Designing an antibody against the TRAM domain of a tRNA synthase

The site on the TRAM domain of Prochlorococcus marinus tRNA-2-methylthio-N(6)-dimethylallyladenosine synthase mixes hydrophobic side chains with lysines, serines and asparagines, mostly in loops. A binder has to cover the greasy surface while leaving charged and polar groups with either a partner or access to water.

Target sequence: ERYLDSIESVLIEGFNPKNSSQIMGRTRTNRLTFVEIPKNIKFNFSLGDEIDVKINEARPFSLTGILCL

Starting antibody Fv: VH: QVQLQQSGPRLVRPSQTLSLTCAISGDSVNSTSAAWSWIRQSPSRGLEWLGRTFYYGQWYDDYAVSVKSRITVNPDTSRNQFTLQLNSVTPEDTALYYCARGPIEGFRIDSYFEYWGQGTLVTVSS VL: QSALTQPASVSGSPGQSITISCTGTSSDDGNLDYVSWYQQHPDKAPKVLLYEVSKRASGVSSRFSGSKSGNTASLTISGLQAEDQADYHCSSDGDFTTVVFGGGTKLTVL

Co-folded model of the target and the binder:
């Protein structure tokens, strides 16, 4: 598993359906990725934008990461 | 001009289900710029946010922990309205219930409410 | 007690300035960047005055201003008028997915 600690470009698709404090998107390799929405930083992205994400958790069907500024 | 029109007063018996409706004019319930909330007010608890529904590519819900097991907030796009359903009510659910609209800005669901309904008094008693 | 603490009542004379506080009781939530303030007259729905601490809602007089310091947000009303007599509520994010309100403050204009 080579995603851990990597920086991936994630295409934003919406909120996490089970947790609206996170966004949901996919890497260019189509891996489902959840990203915590920052509380203390203005988050000016929209559906269809790409963001850079540092992956801090990799599971068989999903990734979790933190927004790279 | 967004306006929210609520159903009229309710008298509900304990253990029954409370159902309230909020009709929307001047906006669409499936607007990607708005979240639709229910808030109640009582002398003992003050203002208390209960939950919301909103559309952003698909439908989402958020509910307050205190009512999460009993609450459903449903949009109805055909009637341009949203409803509150609160199951298994007790006298502690007696309150003035408001529906409210708050903005969504990108992925920020703002925690303030720019438009409110007129309020619906709900009394739960046997 | 609510997560946001407000004084139960405040009073002032016409023409004066008054301030209403809103303090986080958990002190560790950091949510005061998104504090909102509402005015509520008797038998009326709340009306938003300020959001994001200090931004005025459309049509709200510049007599209403907001600030924060540490774990306390403040609503200031300058040039107090009889019509300002009302209940005032603060609110903030609970955990980004929920909303919490303060207990409310009754303002009396003498």
């Amino acid at each position: 598993e080579r995603y851990l600690d990597s920086i991936e470009s994630v295409l934003i698709e919406g909120f996490n359906p089970k947790n609206s404090s996170q966004i949901m998107g996919r890497t260019r390799t189509n891996r489902l990725t959840f990203v915590e929405i920052p509380k203390n930083i203005k988050f000016n992205f929209s559906l269809g934008d790409e963001i850079d994400v540092k992956i801090n958790e990799a599971r068989p069907f999903s990734l979790t990461g933190i927004l790279c500024l | 001009q967004v306006q929210l029109q609520q159903s009229g007063p309710r008298l509900v018996r304990p253990s029954q289900t409370l159902s309230l409706t909020c009709a929307i004019s001047g906006d669409s319930v499936n607007s990607t710029s708005a979240a639709w909330s229910w808030i109640r007010q009582s002398p003992s608890r003050g203002l208390e946010w209960l939950g919301r529904t909103f559309y952003y590519g698909q439908w989402y819900d958020d509910y307050a922990v205190s009512v999460k097991s009993r609450i459903t907030v449903n949009p109805d796009t055909s009637r341009n309205q949203f409803t509150l359903q609160l199951n298994s009510v007790t006298p502690e659910d007696t309150a003035l219930y408001y529906c409210a609209r708050g903005p969504i800005e990108g992925f920020r669901i703002d925690s303030y409410f720019e438009y409110w309904g007129q309020g619906t008094l709900v009394t739960v008693s046997s | 007690q609510s997560a946001l603490t407000q004084p139960a009542s405040v009073s002032g004379s016409p023409g004066q300035s008054i301030t209403i506080s809103c303090t986080g009781t958990s002190s560790d939530d950091g949510n005061l960047d998104y504090v909102s303030w509402y005015q509520q007259h008797p038998d009326k729905a709340p009306k938003v005055l300020l959001y994001e601490v200090s931004k005025r809602a459309s049509g709200v007089s510049s007599r209403f201003s907001g600030s924060k310091s540490g774990n306390t947000a403040s609503l200031t009303i300058s040039g107090l008028q009889a019509e300002d007599q009302a209940d005032y509520h603060c609110s903030s994010d609970g955990d980004f997915t929920t909303v919490v309100f303060g207990g409310g403050t009754k303002l009396t204009v003498l």

All structures and binding effects here come from computation, not experiment. Numbering is sequential along each chain and follows no antibody scheme.

Design 1. Q: Heavy-chain F107 lies against a broad target patch including I12, F15, I23 and F45. Light-chain Y34 grazes target K39, and light-chain F96 meets target I37 and K39. How would heavy-chain F107I with light-chain Y34N+F96M change engagement with the target? A: It is predicted to weaken engagement, so the start is kept. No reliable pose emerges. Removing three aromatic rings may cost packing, but their effects cannot be separated.

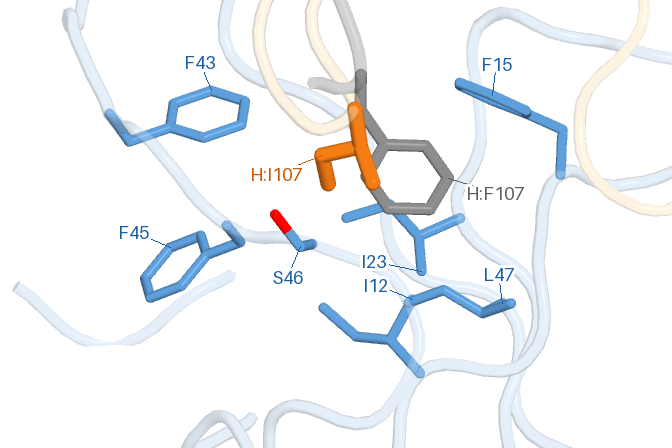
Heavy-chain F107I near target I12, F15, I23 and F45, with the old side chain gray, the new one orange and target residues blue. Only one of the repeated predictions is pictured each time, with dashes for its possible hydrogen bonds; only those that persist from model to model count as bonds in the text.

Design 2. Q: Heavy-chain Y60 hydrogen-bonds to the target F15 backbone and rests against F15 and P17. Heavy-chain I109 also touches target F15, while light-chain F96 meets target I37 and K39. With heavy-chain Y60I+I109Y and light-chain F96Q, does the binder become less sticky? A: Yes, it is predicted to be less sticky, and the start stays. The new contacts are uncertain, though isoleucine cannot supply tyrosine's hydrogen bond, which may contribute.

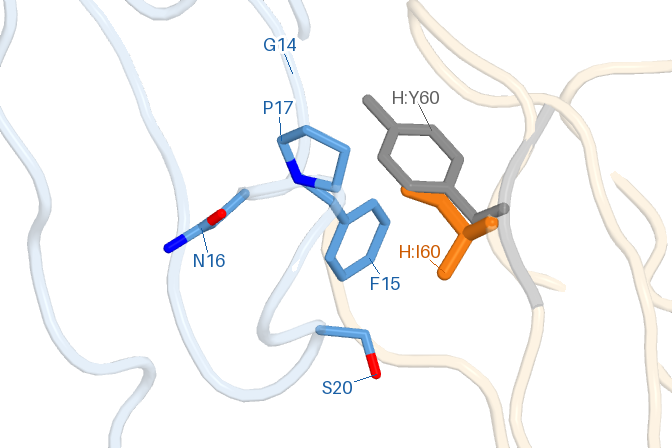
Heavy-chain Y60I near target F15, P17 and S20.

Design 3. Q: Heavy-chain Y56 touches target F15 and L47, heavy-chain F107 covers the hydrophobic patch, and light-chain F96 meets target I37 and K39. Does heavy-chain Y56N+F107L with light-chain F96P improve binding? A: No, modelled binding worsens, and the start remains. The binder cannot be placed with confidence; lost aromatic surface or a loop constrained by proline could be responsible.

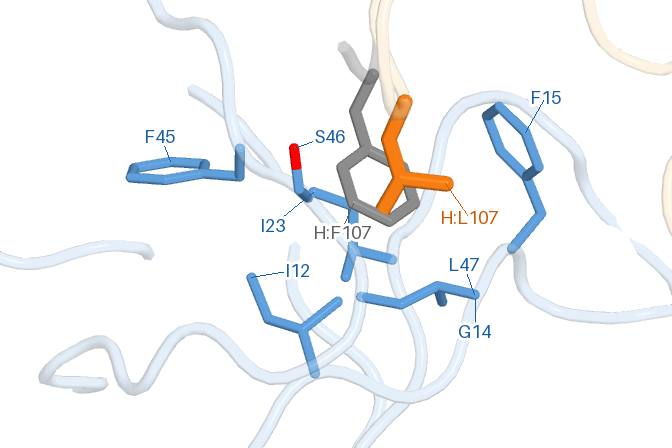
Heavy-chain F107L near target I12, F15, F45 and L47.

Design 4. Q: Heavy-chain F107 covers the hydrophobic patch, light-chain F96 meets target I37 and K39, and light-chain T97 touches target S21. Claim: heavy-chain F107L with light-chain F96E+T97G binds about as well as the start. True or false? A: False; it is predicted to bind better and becomes the best design so far. Heavy-chain L107 retains contact with target I12, F15 and F45. Light-chain E96 meets target N19, and light-chain G97 skims target N19 to S21. Target S20 gains a hydrogen bond from heavy-chain R52 and contact with heavy-chain F54. Smaller side chains may let this target loop settle closer, although no single mutation can be credited.

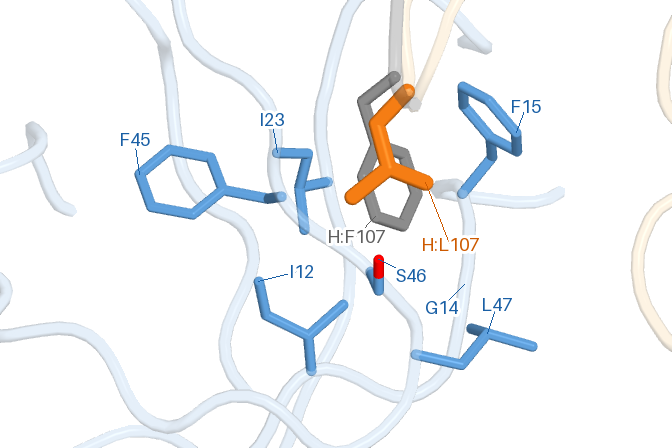
Heavy-chain F107L near target I12, F15, I23 and F45.

Design 5. Q: Heavy-chain Y60 hydrogen-bonds to the target F15 backbone, light-chain N31 hydrogen-bonds to target K39, and light-chain G97 skims target N19 to S21. How would heavy-chain Y60R with light-chain N31S+G97Y change engagement? A: Computed engagement weakens sharply, and the mutations are dropped. The pose is unreliable, but two hydrogen bonds are at risk, and tyrosine may not fit where glycine sits.

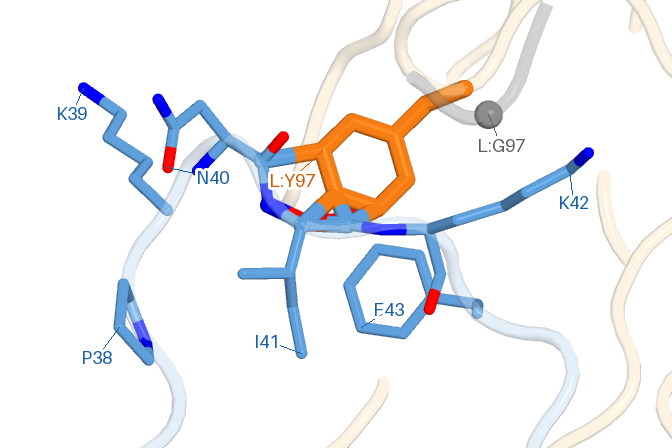
Light-chain G97Y with target P38 to F43, the old binder overlaid on the new pose.

Design 6. Q: Heavy-chain F54, Y60 and I109 all contact target F15, with the tyrosine also bonding to its backbone. Does heavy-chain F54N+Y60F+I109Q make the binder less sticky? A: Yes, far less sticky by prediction, so it is set aside. No trustworthy structure results. Two polar replacements and a missing hydroxyl plausibly undermine the contacts around target F15.

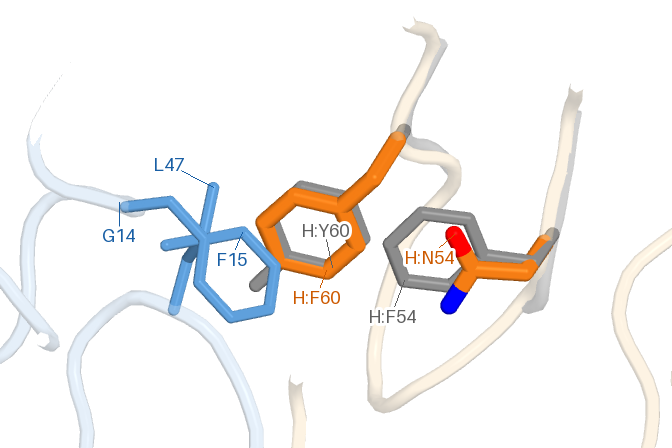
Heavy-chain F54N+Y60F with target G14, F15 and L47, the old binder overlaid on the new pose.

Design 7. Q: Light-chain Y34 only brushes target K39 and K42. Does light-chain Y34F improve binding? A: No, it is roughly neutral in the model and is not kept. The phenylalanine grazes target I41. Heavy-chain E105 gains a salt bridge to target K42, heavy-chain L107 reaches target F43, and light-chain D33 meets target N40. These additions bring no clear benefit, and the hydroxyl appears dispensable.

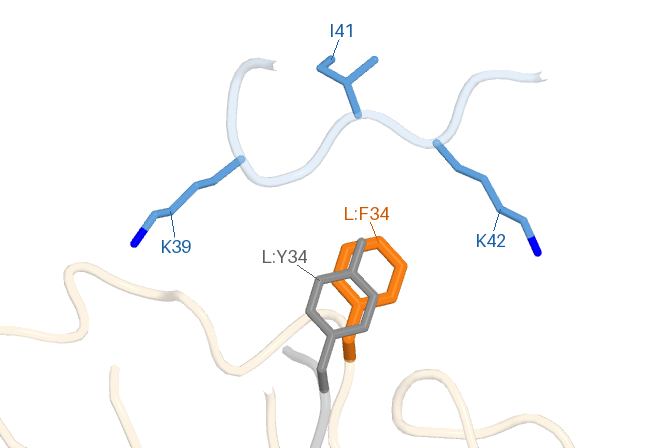
Light-chain Y34F near target K39, I41 and K42.

Design 8. Q: Heavy-chain N30 has no stable target contact, heavy-chain F54 rests on target F15 and S20, and light-chain D33 grazes target N40. Claim: heavy-chain N30S+F54W with light-chain D33N binds about as well as the best design so far. True or false? A: False; predicted binding is better, and all three mutations carry forward. Heavy-chain W54 keeps the same partners, heavy-chain S30 still has none, and light-chain N33 brushes target K39 and N40. Heavy-chain R52 loses its hydrogen bond to target S20. The larger ring may cover target F15 more fully, but its effect is not isolated.

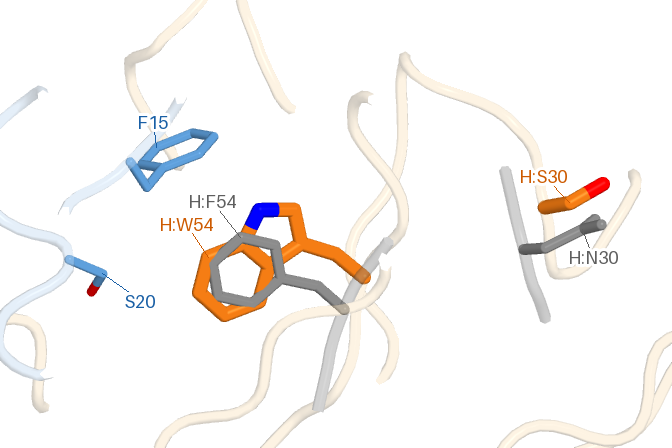
Heavy-chain N30S+F54W, shown with target F15 and S20.

Design 9. Q: Heavy-chain I104 makes no lasting contact with the target. How would heavy-chain I104L change engagement? A: It slightly strengthens predicted engagement and is kept. The leucine just reaches target F15. Moving the side-chain branch away from the backbone may ease the fit, though so faint a contact explains little.

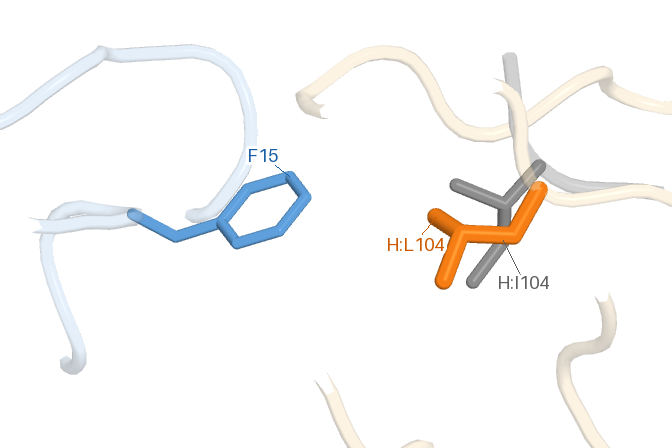
Heavy-chain I104L near target F15.

Design 10. Q: Heavy-chain Y60 bonds to the target F15 backbone. Heavy-chain L107 covers the hydrophobic patch and shares a backbone hydrogen bond with target F45, while light-chain E52 forms a salt bridge with target K42. With heavy-chain Y60A+L107W and light-chain E52W, does the binder become less sticky? A: Yes, it is expected to be much less sticky, and nothing carries forward. Its placement is uncertain. Losing a hydroxyl and a charge pair while adding two bulky rings offers several possible causes.

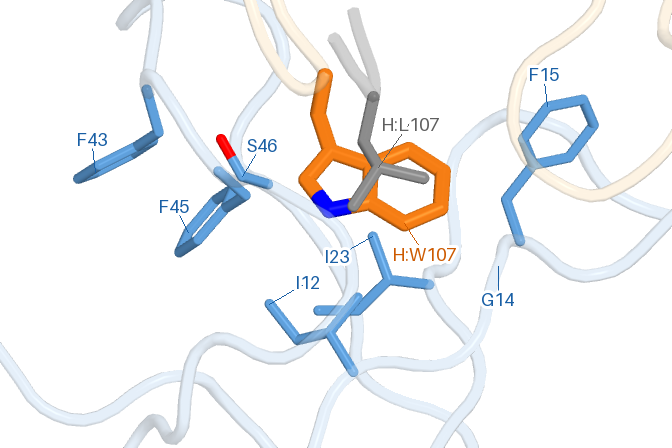
Heavy-chain L107W near target I12, F15, I23 and F45.

Design 11. Q: Light-chain D93 forms a salt bridge with target K39. Does light-chain D93E improve binding? A: No, computed binding is about the same, so aspartate stays. Glutamate preserves the bridge, suggesting that either length serves. Other contacts shift in both directions: for example, light-chain N33 gains a hydrogen bond to the target K39 backbone, while heavy-chain Y56 loses one to the target L47 backbone.

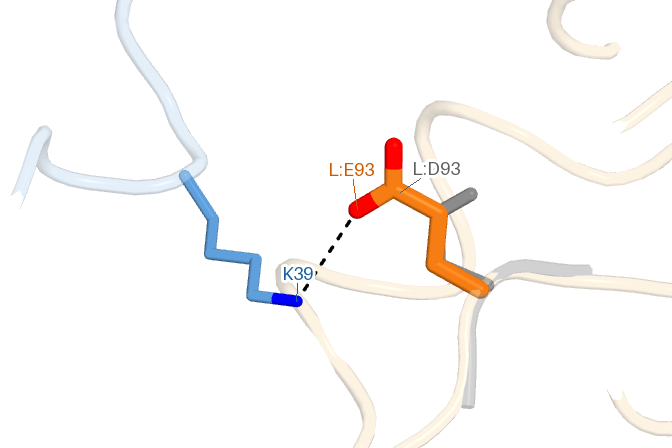
Light-chain D93E near target K39.

Design 12. Q: Heavy-chain R108 lies against target F43, close to the like charge of target K42. Heavy-chain I109 touches target F15, and light-chain N33 brushes target K39 and N40. Claim: heavy-chain R108Q+I109Y with light-chain N33Q binds about as well as the best design so far. True or false? A: False; it is predicted to bind far worse and is dropped. No dependable pose is available. Any relief of repulsion may be outweighed by lost packing or by crowding from heavy-chain I109Y, also present in design 2.

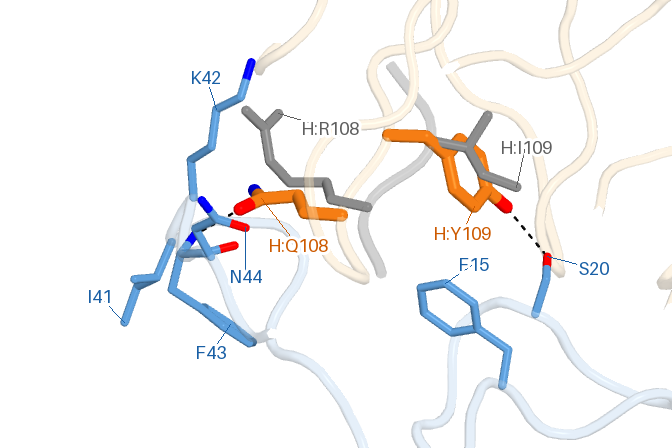
Heavy-chain R108Q+I109Y near target F15, K42 and F43.

Design 13. Q: Heavy-chain L107 sits on the hydrophobic patch, light-chain E96 meets target N19, and light-chain G97 skims target N19 to S21. How would heavy-chain L107I with light-chain E96L+G97H change engagement? A: Modelled engagement weakens greatly, leaving the best design so far unchanged. The new contacts are unresolved. Isoleucine's branching may suit the patch poorly, or the light-chain mutations may crowd the target loop, consistent with designs 1 and 5 respectively.

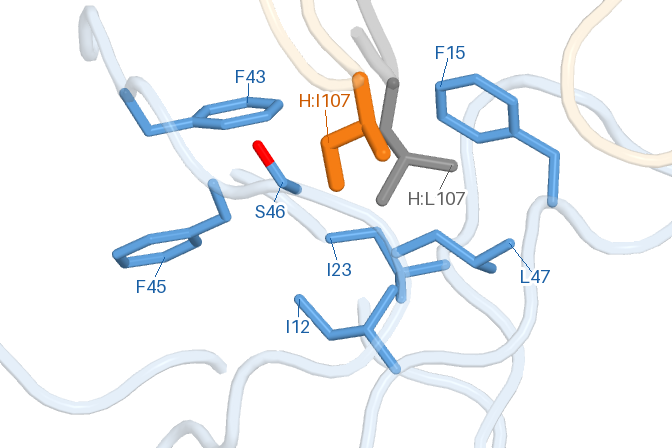
Heavy-chain L107I near target I12, F15, I23 and F45.

Design 14. Q: Heavy-chain W54 rests on target F15 and S20, heavy-chain S111 has no consistent target contact, and light-chain G30 grazes target K39. With heavy-chain W54F+S111N and light-chain G30V, does the binder become less sticky? A: Yes, it is predicted to be less sticky and is not kept. Contacts at these positions stay the same. Elsewhere, hydrogen bonds to target S20 appear, while one to target L47 and some packing against target I23 and F43 disappear. Together with design 8, this suggests a preference for tryptophan, although neither tests it alone.

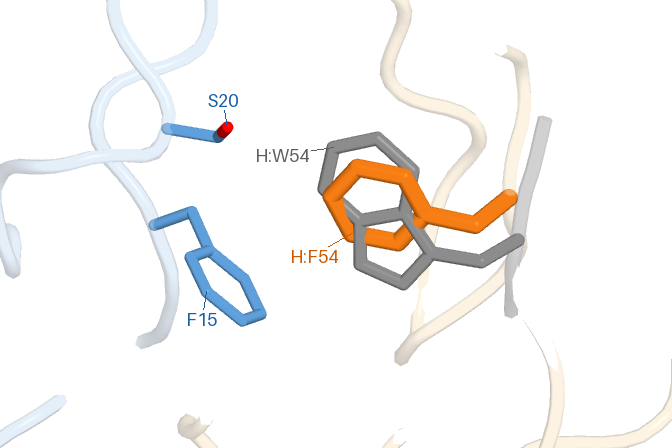
Heavy-chain W54F near target F15 and S20.

The overall best is design 9, carrying heavy-chain N30S+F54W+I104L+F107L and light-chain D33N+F96E+T97G. It is predicted to bind far better than the start, with moderate confidence in its modelled interface.

Final sequence: VH: QVQLQQSGPRLVRPSQTLSLTCAISGDSVSSTSAAWSWIRQSPSRGLEWLGRTWYYGQWYDDYAVSVKSRITVNPDTSRNQFTLQLNSVTPEDTALYYCARGPLEGLRIDSYFEYWGQGTLVTVSS VL: QSALTQPASVSGSPGQSITISCTGTSSDDGNLNYVSWYQQHPDKAPKVLLYEVSKRASGVSSRFSGSKSGNTASLTISGLQAEDQADYHCSSDGDEGTVVFGGGTKLTVL

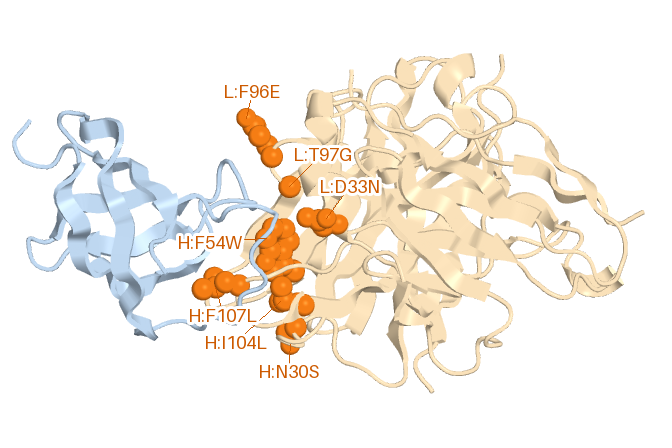
The final complex, with the target pale blue, the binder pale orange and side chains that differ from the start as orange spheres.

The predictions favor surrounding target F15 with aromatic and aliphatic side chains: heavy-chain W54, Y56, Y60 and I109, with both tyrosines also hydrogen-bonding to the target backbone. Leucine suits heavy-chain position 107, against target I12, I23 and F45, and helps slightly at heavy-chain position 104. On the light chain, the favored design pairs acids at positions 52 and 93 with target K42 and K39, and places glutamate at 96 and glycine at 97 beside the target N19 loop. The predictions argue against replacing heavy-chain Y60, putting polar side chains around target F15, using isoleucine or tryptophan at heavy-chain 107, and adding bulk at heavy-chain 109 or light-chain 97, though each caution rests on mutations made in combination.